Client: Which surface of the target does the binder cover?

Consultant: The target is an acylphosphatase from Parafilimonas. The binder, an 86-residue minibinder, lays its strands over a loop and the start of the following helix, a neighbouring strand and loop, and the end of the chain. All structures and binding outcomes here are computed, not measured.

Client: Here is the target: MGVTAKHIIIKGKVQGVFFRKYAKQKATELGLSGWVKNIISGDVEMFAQGNKEAVIELLEWCRQGSPAANVEKVESRDAAADTNLSNFSVHYD

And the starting binder: DKKEVLRDGDVRLIIIKYKNGRYLIEFVSEEYGDKVDVRAEVRDGKLFAIFTFEDGSTLEFNVNKFKSKQDLIKAVKKEIEKVLNQ

The predicted pose of the binder on its target:
């Protein structure tokens, strides 16, 4: 009954292209919880948790991103699950 | 770092200036937030907020041209509504 949690950095032309909107839609469709936000580097930062296969599917989606995105690299690392998260949301700094 | 939050009703524009001279701009609206995205761009020392709509069209605002932050958010809201409520 393990929850897979990942911290993800998406690099490329990924801000201002609806990346976070599509990421929220995809993660929600997959039953995942977490968040996605723009960060100062120009990258998109994401935390996603839930079923292992669903997290892997989200990571594969991130390689394509939104229609207008140009994703150059997706970096991920294992993360601790956050039991306080029950949905997937867009965060703002 | 300096963060400003501009609000006109449902619409918020969040502008963050970092010490290294980079900017982050966010547009938040319950009504319009899914229909537009925004990014910051600096051109010759002037800050632009660049809005993109789902059809790929864009609106640009030179943030530095506005005399007040209230004038800026009113202009942003007006032009976004004009595009989306046609």

Each design is compared with the parent, the best binder so far. Could Ser57→Lys weaken the interaction?

Consultant: Unlikely; it is predicted to strengthen it. Neither side chain on this sixth binder strand keeps in contact with the target, so the contacts don't explain the gain. Lys57 is carried forward.

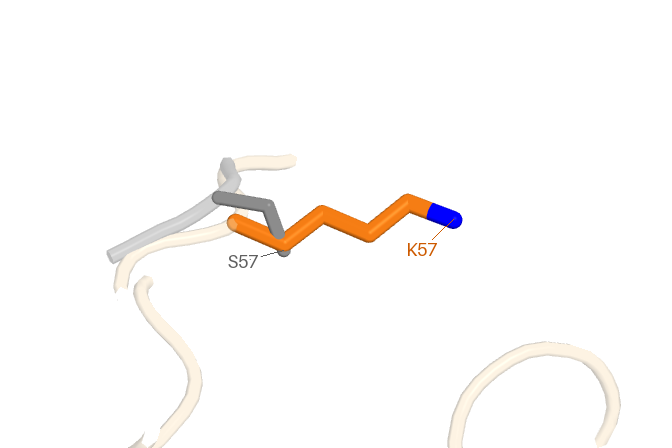
Ser57→Lys, with no target residue near enough to draw; close-ups show the old side chain gray, the new one orange and target residues blue. Here and below, any dashes link polar atoms that lie close in one sampled model; only those that persist from model to model count as bonds in the text.

Client: With Glu26→Leu, is binding tightened or loosened?

Consultant: Greatly loosened, the predictions suggest. Glu26, on the binder's third strand, forms a salt bridge with target Arg20 and rests against target Tyr92. Leucine yields no reliable bound structure, probably because it cannot balance the arginine's charge.

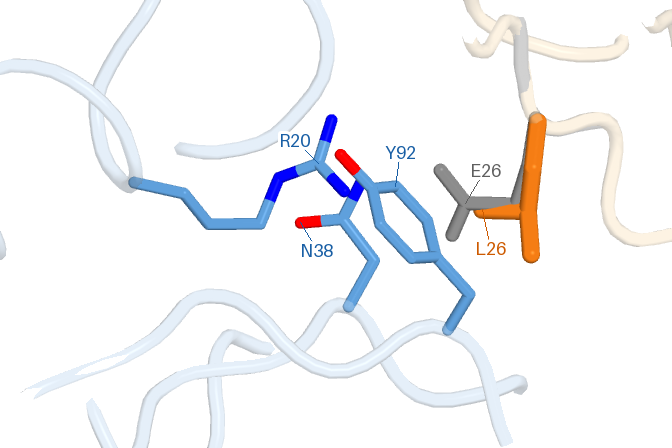
Glu26→Leu with target Arg20, Asn38 and Tyr92.

Client: Rate Val38→His as a modification.

Consultant: Harmful to predicted binding. Val38, on the fourth strand, only grazes target Gly16. Histidine hydrogen-bonds to target Arg20, and binder Leu24 gains contact with target Ile39 and Ile40, but the larger ring may disturb the arginine's existing pairings.

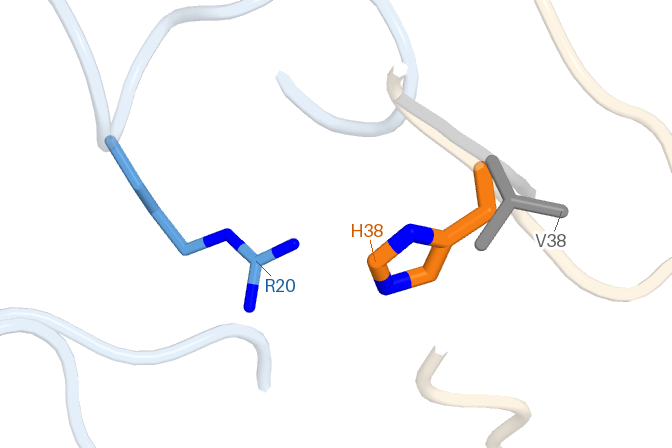
Val38→His with target Arg20.

Client: Does the Glu26→Lys variant lose affinity?

Consultant: Yes, much of its predicted affinity is lost. The salt bridge partner of target Arg20 becomes a positive charge that presumably repels it, and no dependable complex emerges.

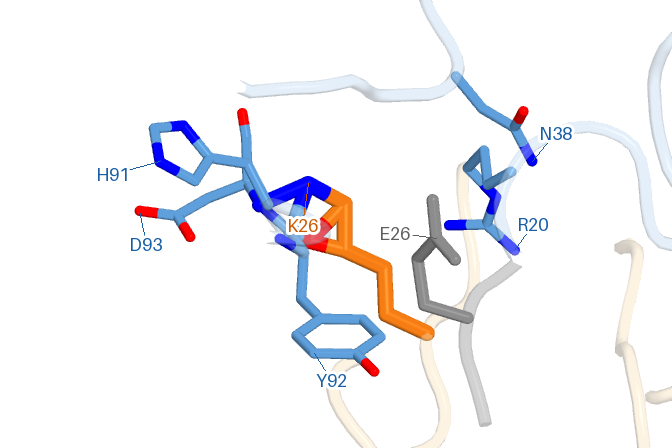
Glu26→Lys with target Arg20, Asn38, His91, Tyr92 and Asp93.

Client: Is the Tyr18→Phe version a better binder than the parent?

Consultant: No, they're predicted to be on par. On the binder's second strand, either ring lies against target Ile40. The hydroxyl's hydrogen bond to target Asp93 goes, while binder Leu24 picks up target Ile39 and Ile40. The hydroxyl seems dispensable, though the parent keeps it.

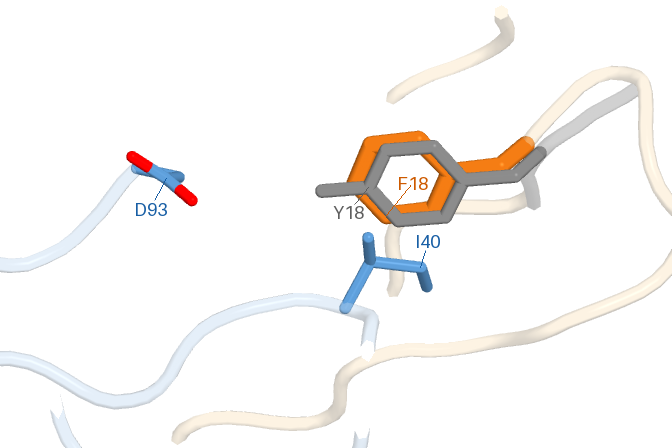
Tyr18→Phe with target Ile40 and Asp93.

Client: Could Leu24→Tyr weaken the interaction?

Consultant: Yes, it is expected to. Leu24, on the third strand, sits against target Asn38. Tyrosine keeps that contact and reaches target Asp93, hydrogen-bonding to its backbone. However, binder Ile16 loses target Asp93 and binder Val28 loses target Tyr92, so the ring may displace the target's tail.

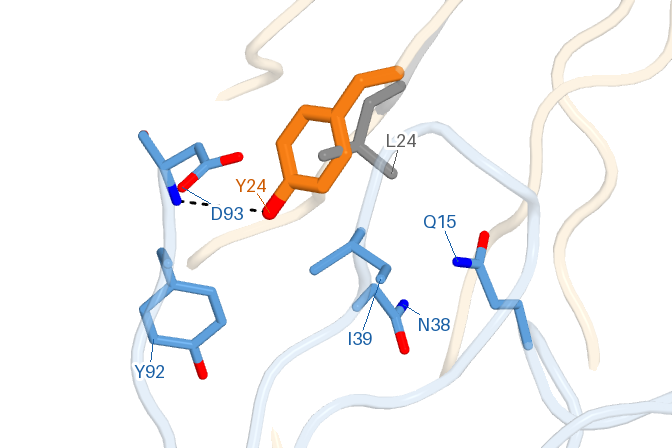
Leu24→Tyr with target Gln15, Asn38, Ile39, Tyr92 and Asp93.

Client: Does Arg39→Tyr tighten or loosen binding?

Consultant: It tightens it, going by the prediction. Arg39, on the fourth strand, touches target Gln15 and Gly16. Tyrosine touches just the glycine, and binder Thr52 gains a hydrogen bond to that glycine's backbone. A flat ring may sit well on a residue with no side chain. Tyr39 joins Lys57 in the parent.

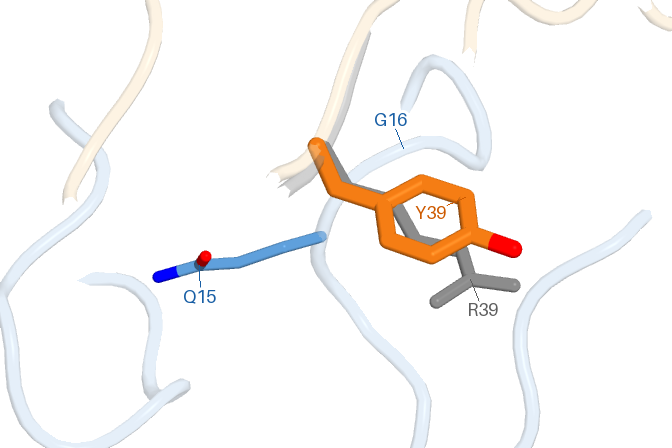
Arg39→Tyr with target Gln15 and Gly16.

Client: How would you rate Glu26→Ala?

Consultant: Very harmful, as modelled. Alanine still touches target Tyr92, but the salt bridge to target Arg20 disappears, as does binder Lys3's hydrogen bond to the backbone of target Asp93. With leucine and lysine also faring badly, the missing negative charge is the likely cause.

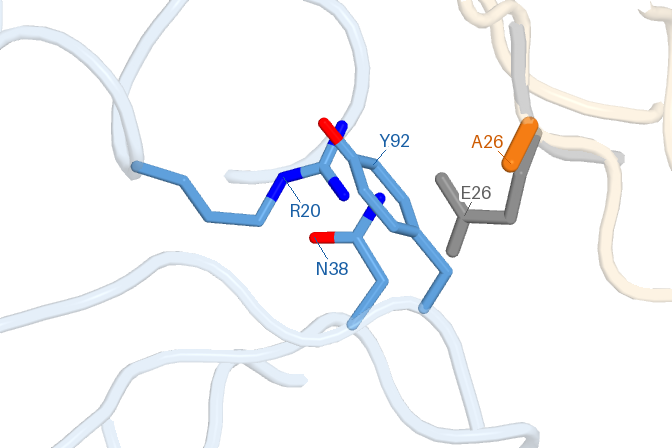
Glu26→Ala with target Arg20, Asn38 and Tyr92.

Client: Does Asp37→Gln cost affinity?

Consultant: Yes, a large loss is predicted. Asp37, on the fourth strand, hydrogen-bonds to the backbone of target Gly16, Val17 and Phe18, nestles against the glycine and phenylalanine, and forms a salt bridge with target Arg20. Such a run of backbone amides typically welcomes an anion. Glutamine, longer and neutral, gives no trustworthy bound structure.

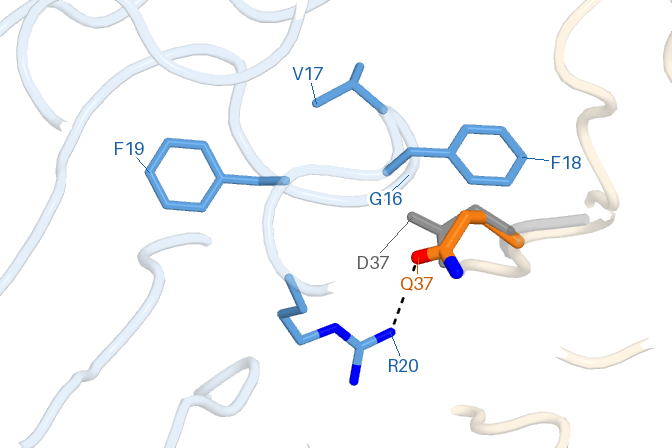
Asp37→Gln with target residues Gly16 through Arg20.

Client: Is the Asp37→Ala version better than the parent?

Consultant: No, it is predicted to be a far poorer binder. Alanine still touches target Gly16 and Phe18 but loses the hydrogen bonds and salt bridge. Since a small replacement suffers too, the carboxylate itself appears to be what matters.

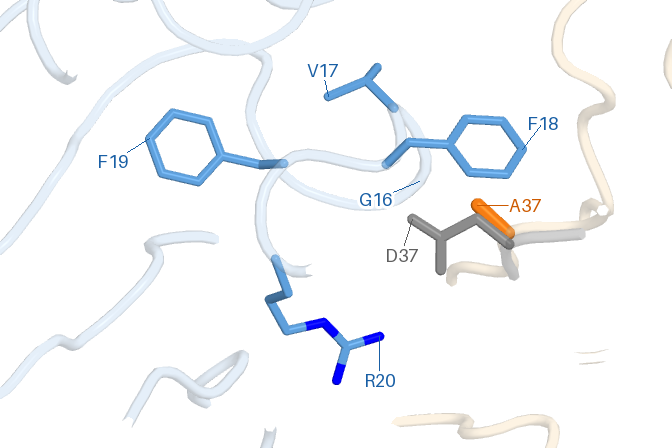
Asp37→Ala with target residues Gly16 through Arg20.

Client: Could Val36→Ile weaken the interaction?

Consultant: Yes, the prediction is that it does. Both side chains only brush target Phe18 from a binder loop, so the contacts leave the loss unexplained.

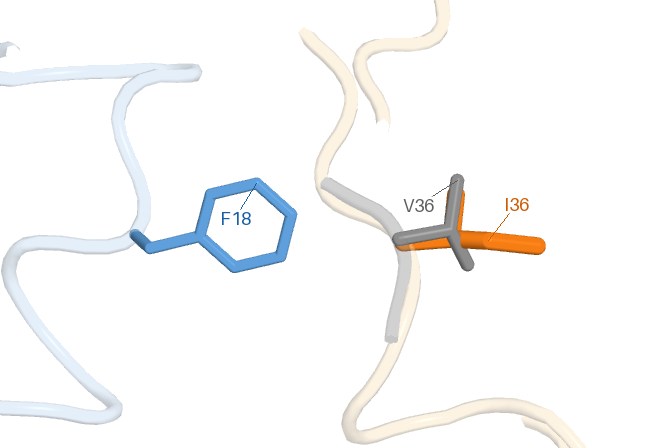
Val36→Ile with target Phe18.

Client: With Thr52→Tyr, is binding tighter or looser?

Consultant: Looser, as computed. On the fifth strand, threonine's hydrogen bond to the backbone of target Gly16 gives way to simple packing. Binder Tyr39 also shifts from that glycine to target Gln15, suggesting that the two rings compete for one spot.

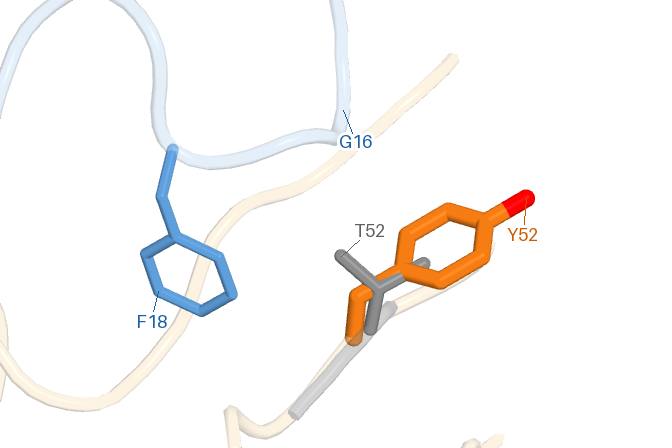
Thr52→Tyr with target Gly16 and Phe18.

Client: Rate Thr52→Asp.

Consultant: Very harmful, by prediction. Aspartate makes only glancing contact with target Gly16 and Phe18. Like tyrosine, it loses the backbone hydrogen bond, and it may do further damage by bringing another negative charge to the loop that binder Asp37 already holds.

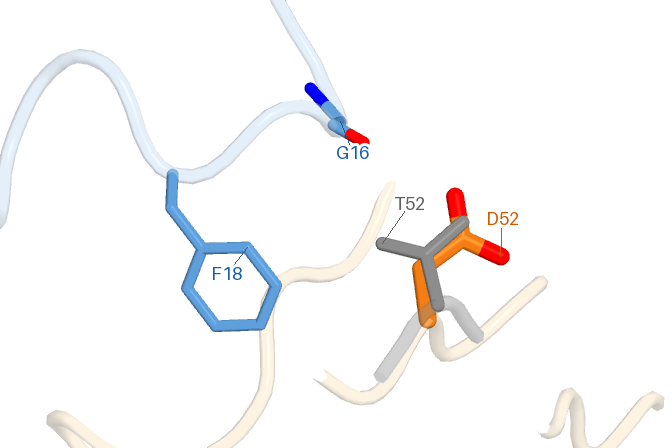
Thr52→Asp with target Gly16 and Phe18.

Client: Does Leu24→Tyr lose affinity now that the parent has Tyr39?

Consultant: Yes, predicted affinity falls again. Tyrosine still touches target Asn38 and adds packing and a backbone hydrogen bond with target Asp93. This time binder Lys3 loses its own bond to that backbone, so the new contact seems to come at the expense of existing ones.

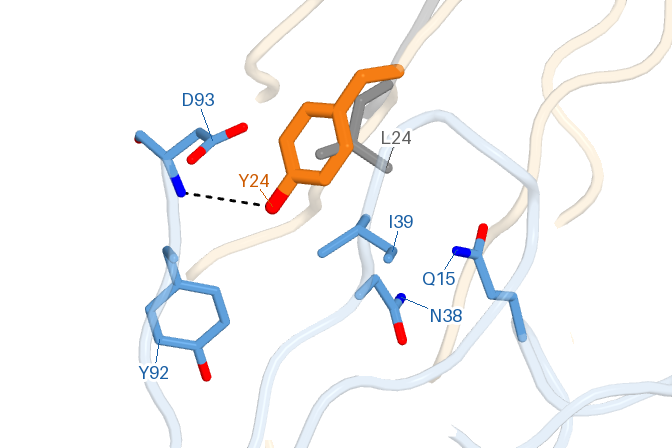
Leu24→Tyr in the Tyr39 parent, with target Gln15, Asn38, Ile39, Tyr92 and Asp93.

Client: Is the Lys3→Ala version the better binder?

Consultant: No, the two are modelled as about equal. The first strand loses its hydrogen bond to the backbone of target Asp93, and binder Leu24 loses target Asn38. That hydrogen bond apparently counts for little, so its loss alone is unlikely to explain the earlier setbacks. Lys3 stays.

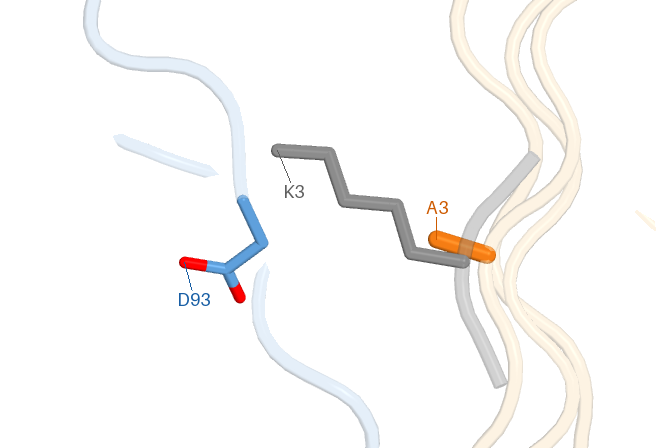
Lys3→Ala with target Asp93.

Client: Could Val38→Lys weaken the interaction?

Consultant: Yes, it is predicted to weaken it severely. Where valine just skims target Gly16, lysine puts a positive charge close to target Arg20. Both lysine and histidine may intrude on the arginine, with repulsion plausibly making lysine the worse.

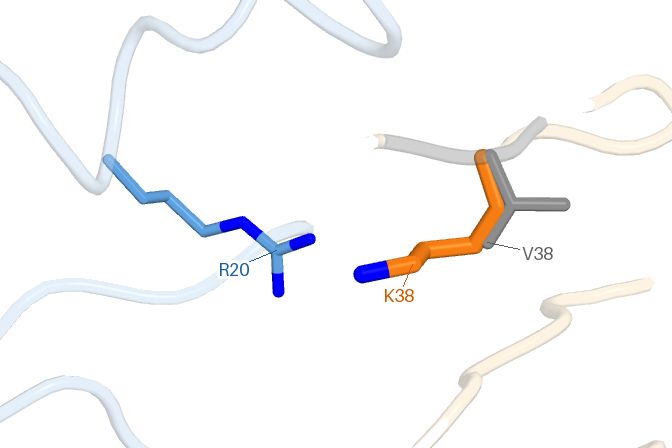
Val38→Lys with target Arg20.

Client: Does Asp34→Glu tighten or loosen binding?

Consultant: Seemingly neither, in the prediction. This binder loop residue keeps its backbone hydrogen bond to target Lys21, which presumably makes side-chain length unimportant. The parent retains Asp34.

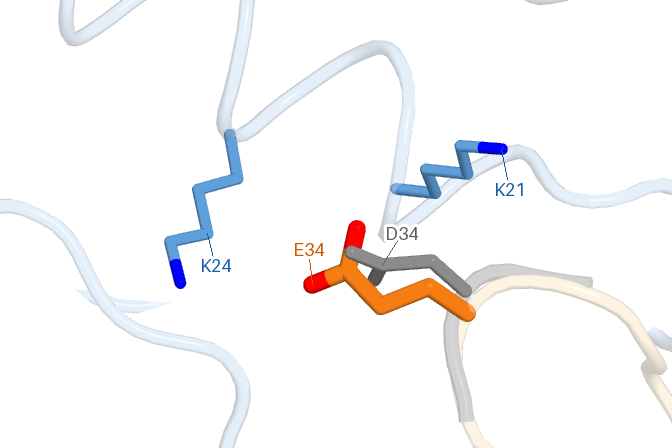
Asp34→Glu with target Lys21 and Lys24.

Client: How does Glu26→Asp rate?

Consultant: Beneficial to predicted binding. Aspartate preserves the salt bridge with target Arg20 and the contact with target Tyr92, while binder Tyr39 gains target Gln15. The shorter side chain may hold the same charge in place with less flexibility to give up. Asp26 enters the parent.

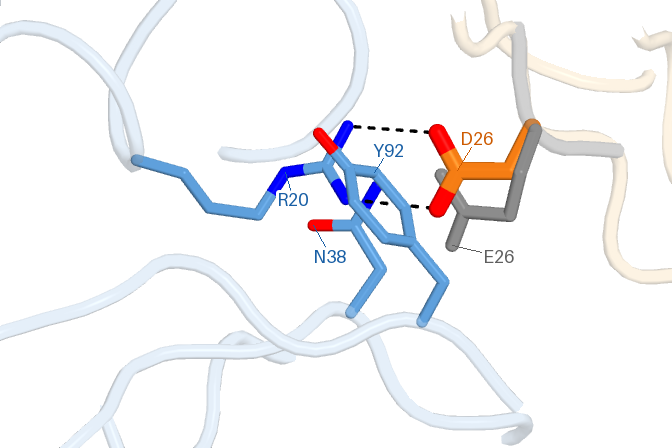
Glu26→Asp with target Arg20, Asn38 and Tyr92.

Client: Does the Leu24→Lys variant lose affinity?

Consultant: Yes, the computed loss is large. In place of leucine's packing against target Asn38, lysine hydrogen-bonds to that residue's backbone, touches target Ile39 and Asp93, and forms a salt bridge with the aspartate. Binder Tyr39 loses target Gln15. The contacts hardly explain such a drop, though partly burying a charge may cost more than the new bonds repay.

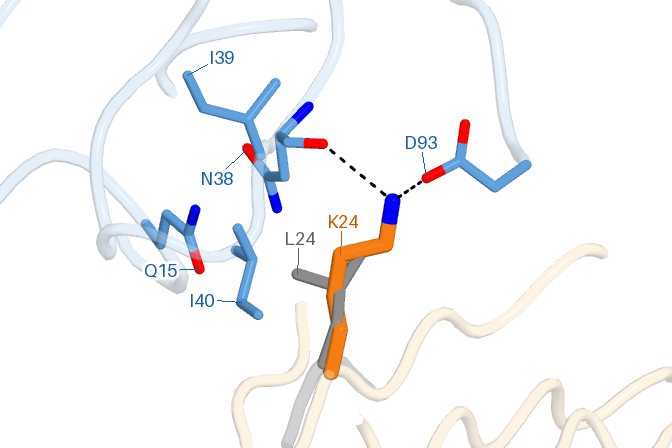
Leu24→Lys with target Gln15, Asn38, Ile39, Ile40 and Asp93.

Client: Which design is best overall?

Consultant: The one with Ser57→Lys/Arg39→Tyr/Glu26→Asp. It is predicted to bind far better than the starting design, and its interface is modelled with confidence.

Its sequence is: DKKEVLRDGDVRLIIIKYKNGRYLIDFVSEEYGDKVDVYAEVRDGKLFAIFTFEDGKTLEFNVNKFKSKQDLIKAVKKEIEKVLNQ

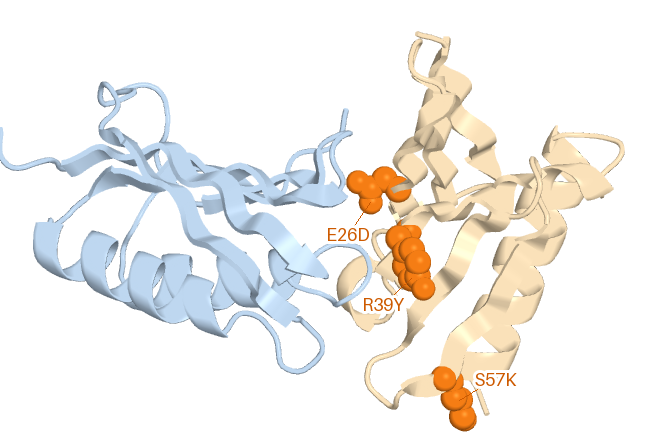
The whole final complex, with the target pale blue, the binder pale orange and side chains that differ from the start as orange spheres.

Client: So what does this target want from a binder?

Consultant: Above all, the predictions favor two carboxylates around target Arg20. Binder Asp37 also engages the loop backbone at target Val17 and Phe18, while at binder position 26 aspartate beats glutamate. Near target Gly16, they favor binder Tyr39's ring and Thr52's small hydrogen-bonding side chain. They prefer compact, nonpolar residues at binder Leu24, Val36 and Val38, and Lys57 helps for reasons unseen.

Binder position 18 takes either tyrosine or phenylalanine against target Ile40, and positions 3 and 34 tolerate the substitutions tried. Binder Glu54 pairs with target Lys21 and touches target Phe18 and Tyr22, but its importance is untested.

The predictions argue against removing either carboxylate at 26 and 37, placing positive charge near target Arg20, or putting a charged or bulky residue at binder positions 24, 38 or 52, even when it makes new contacts.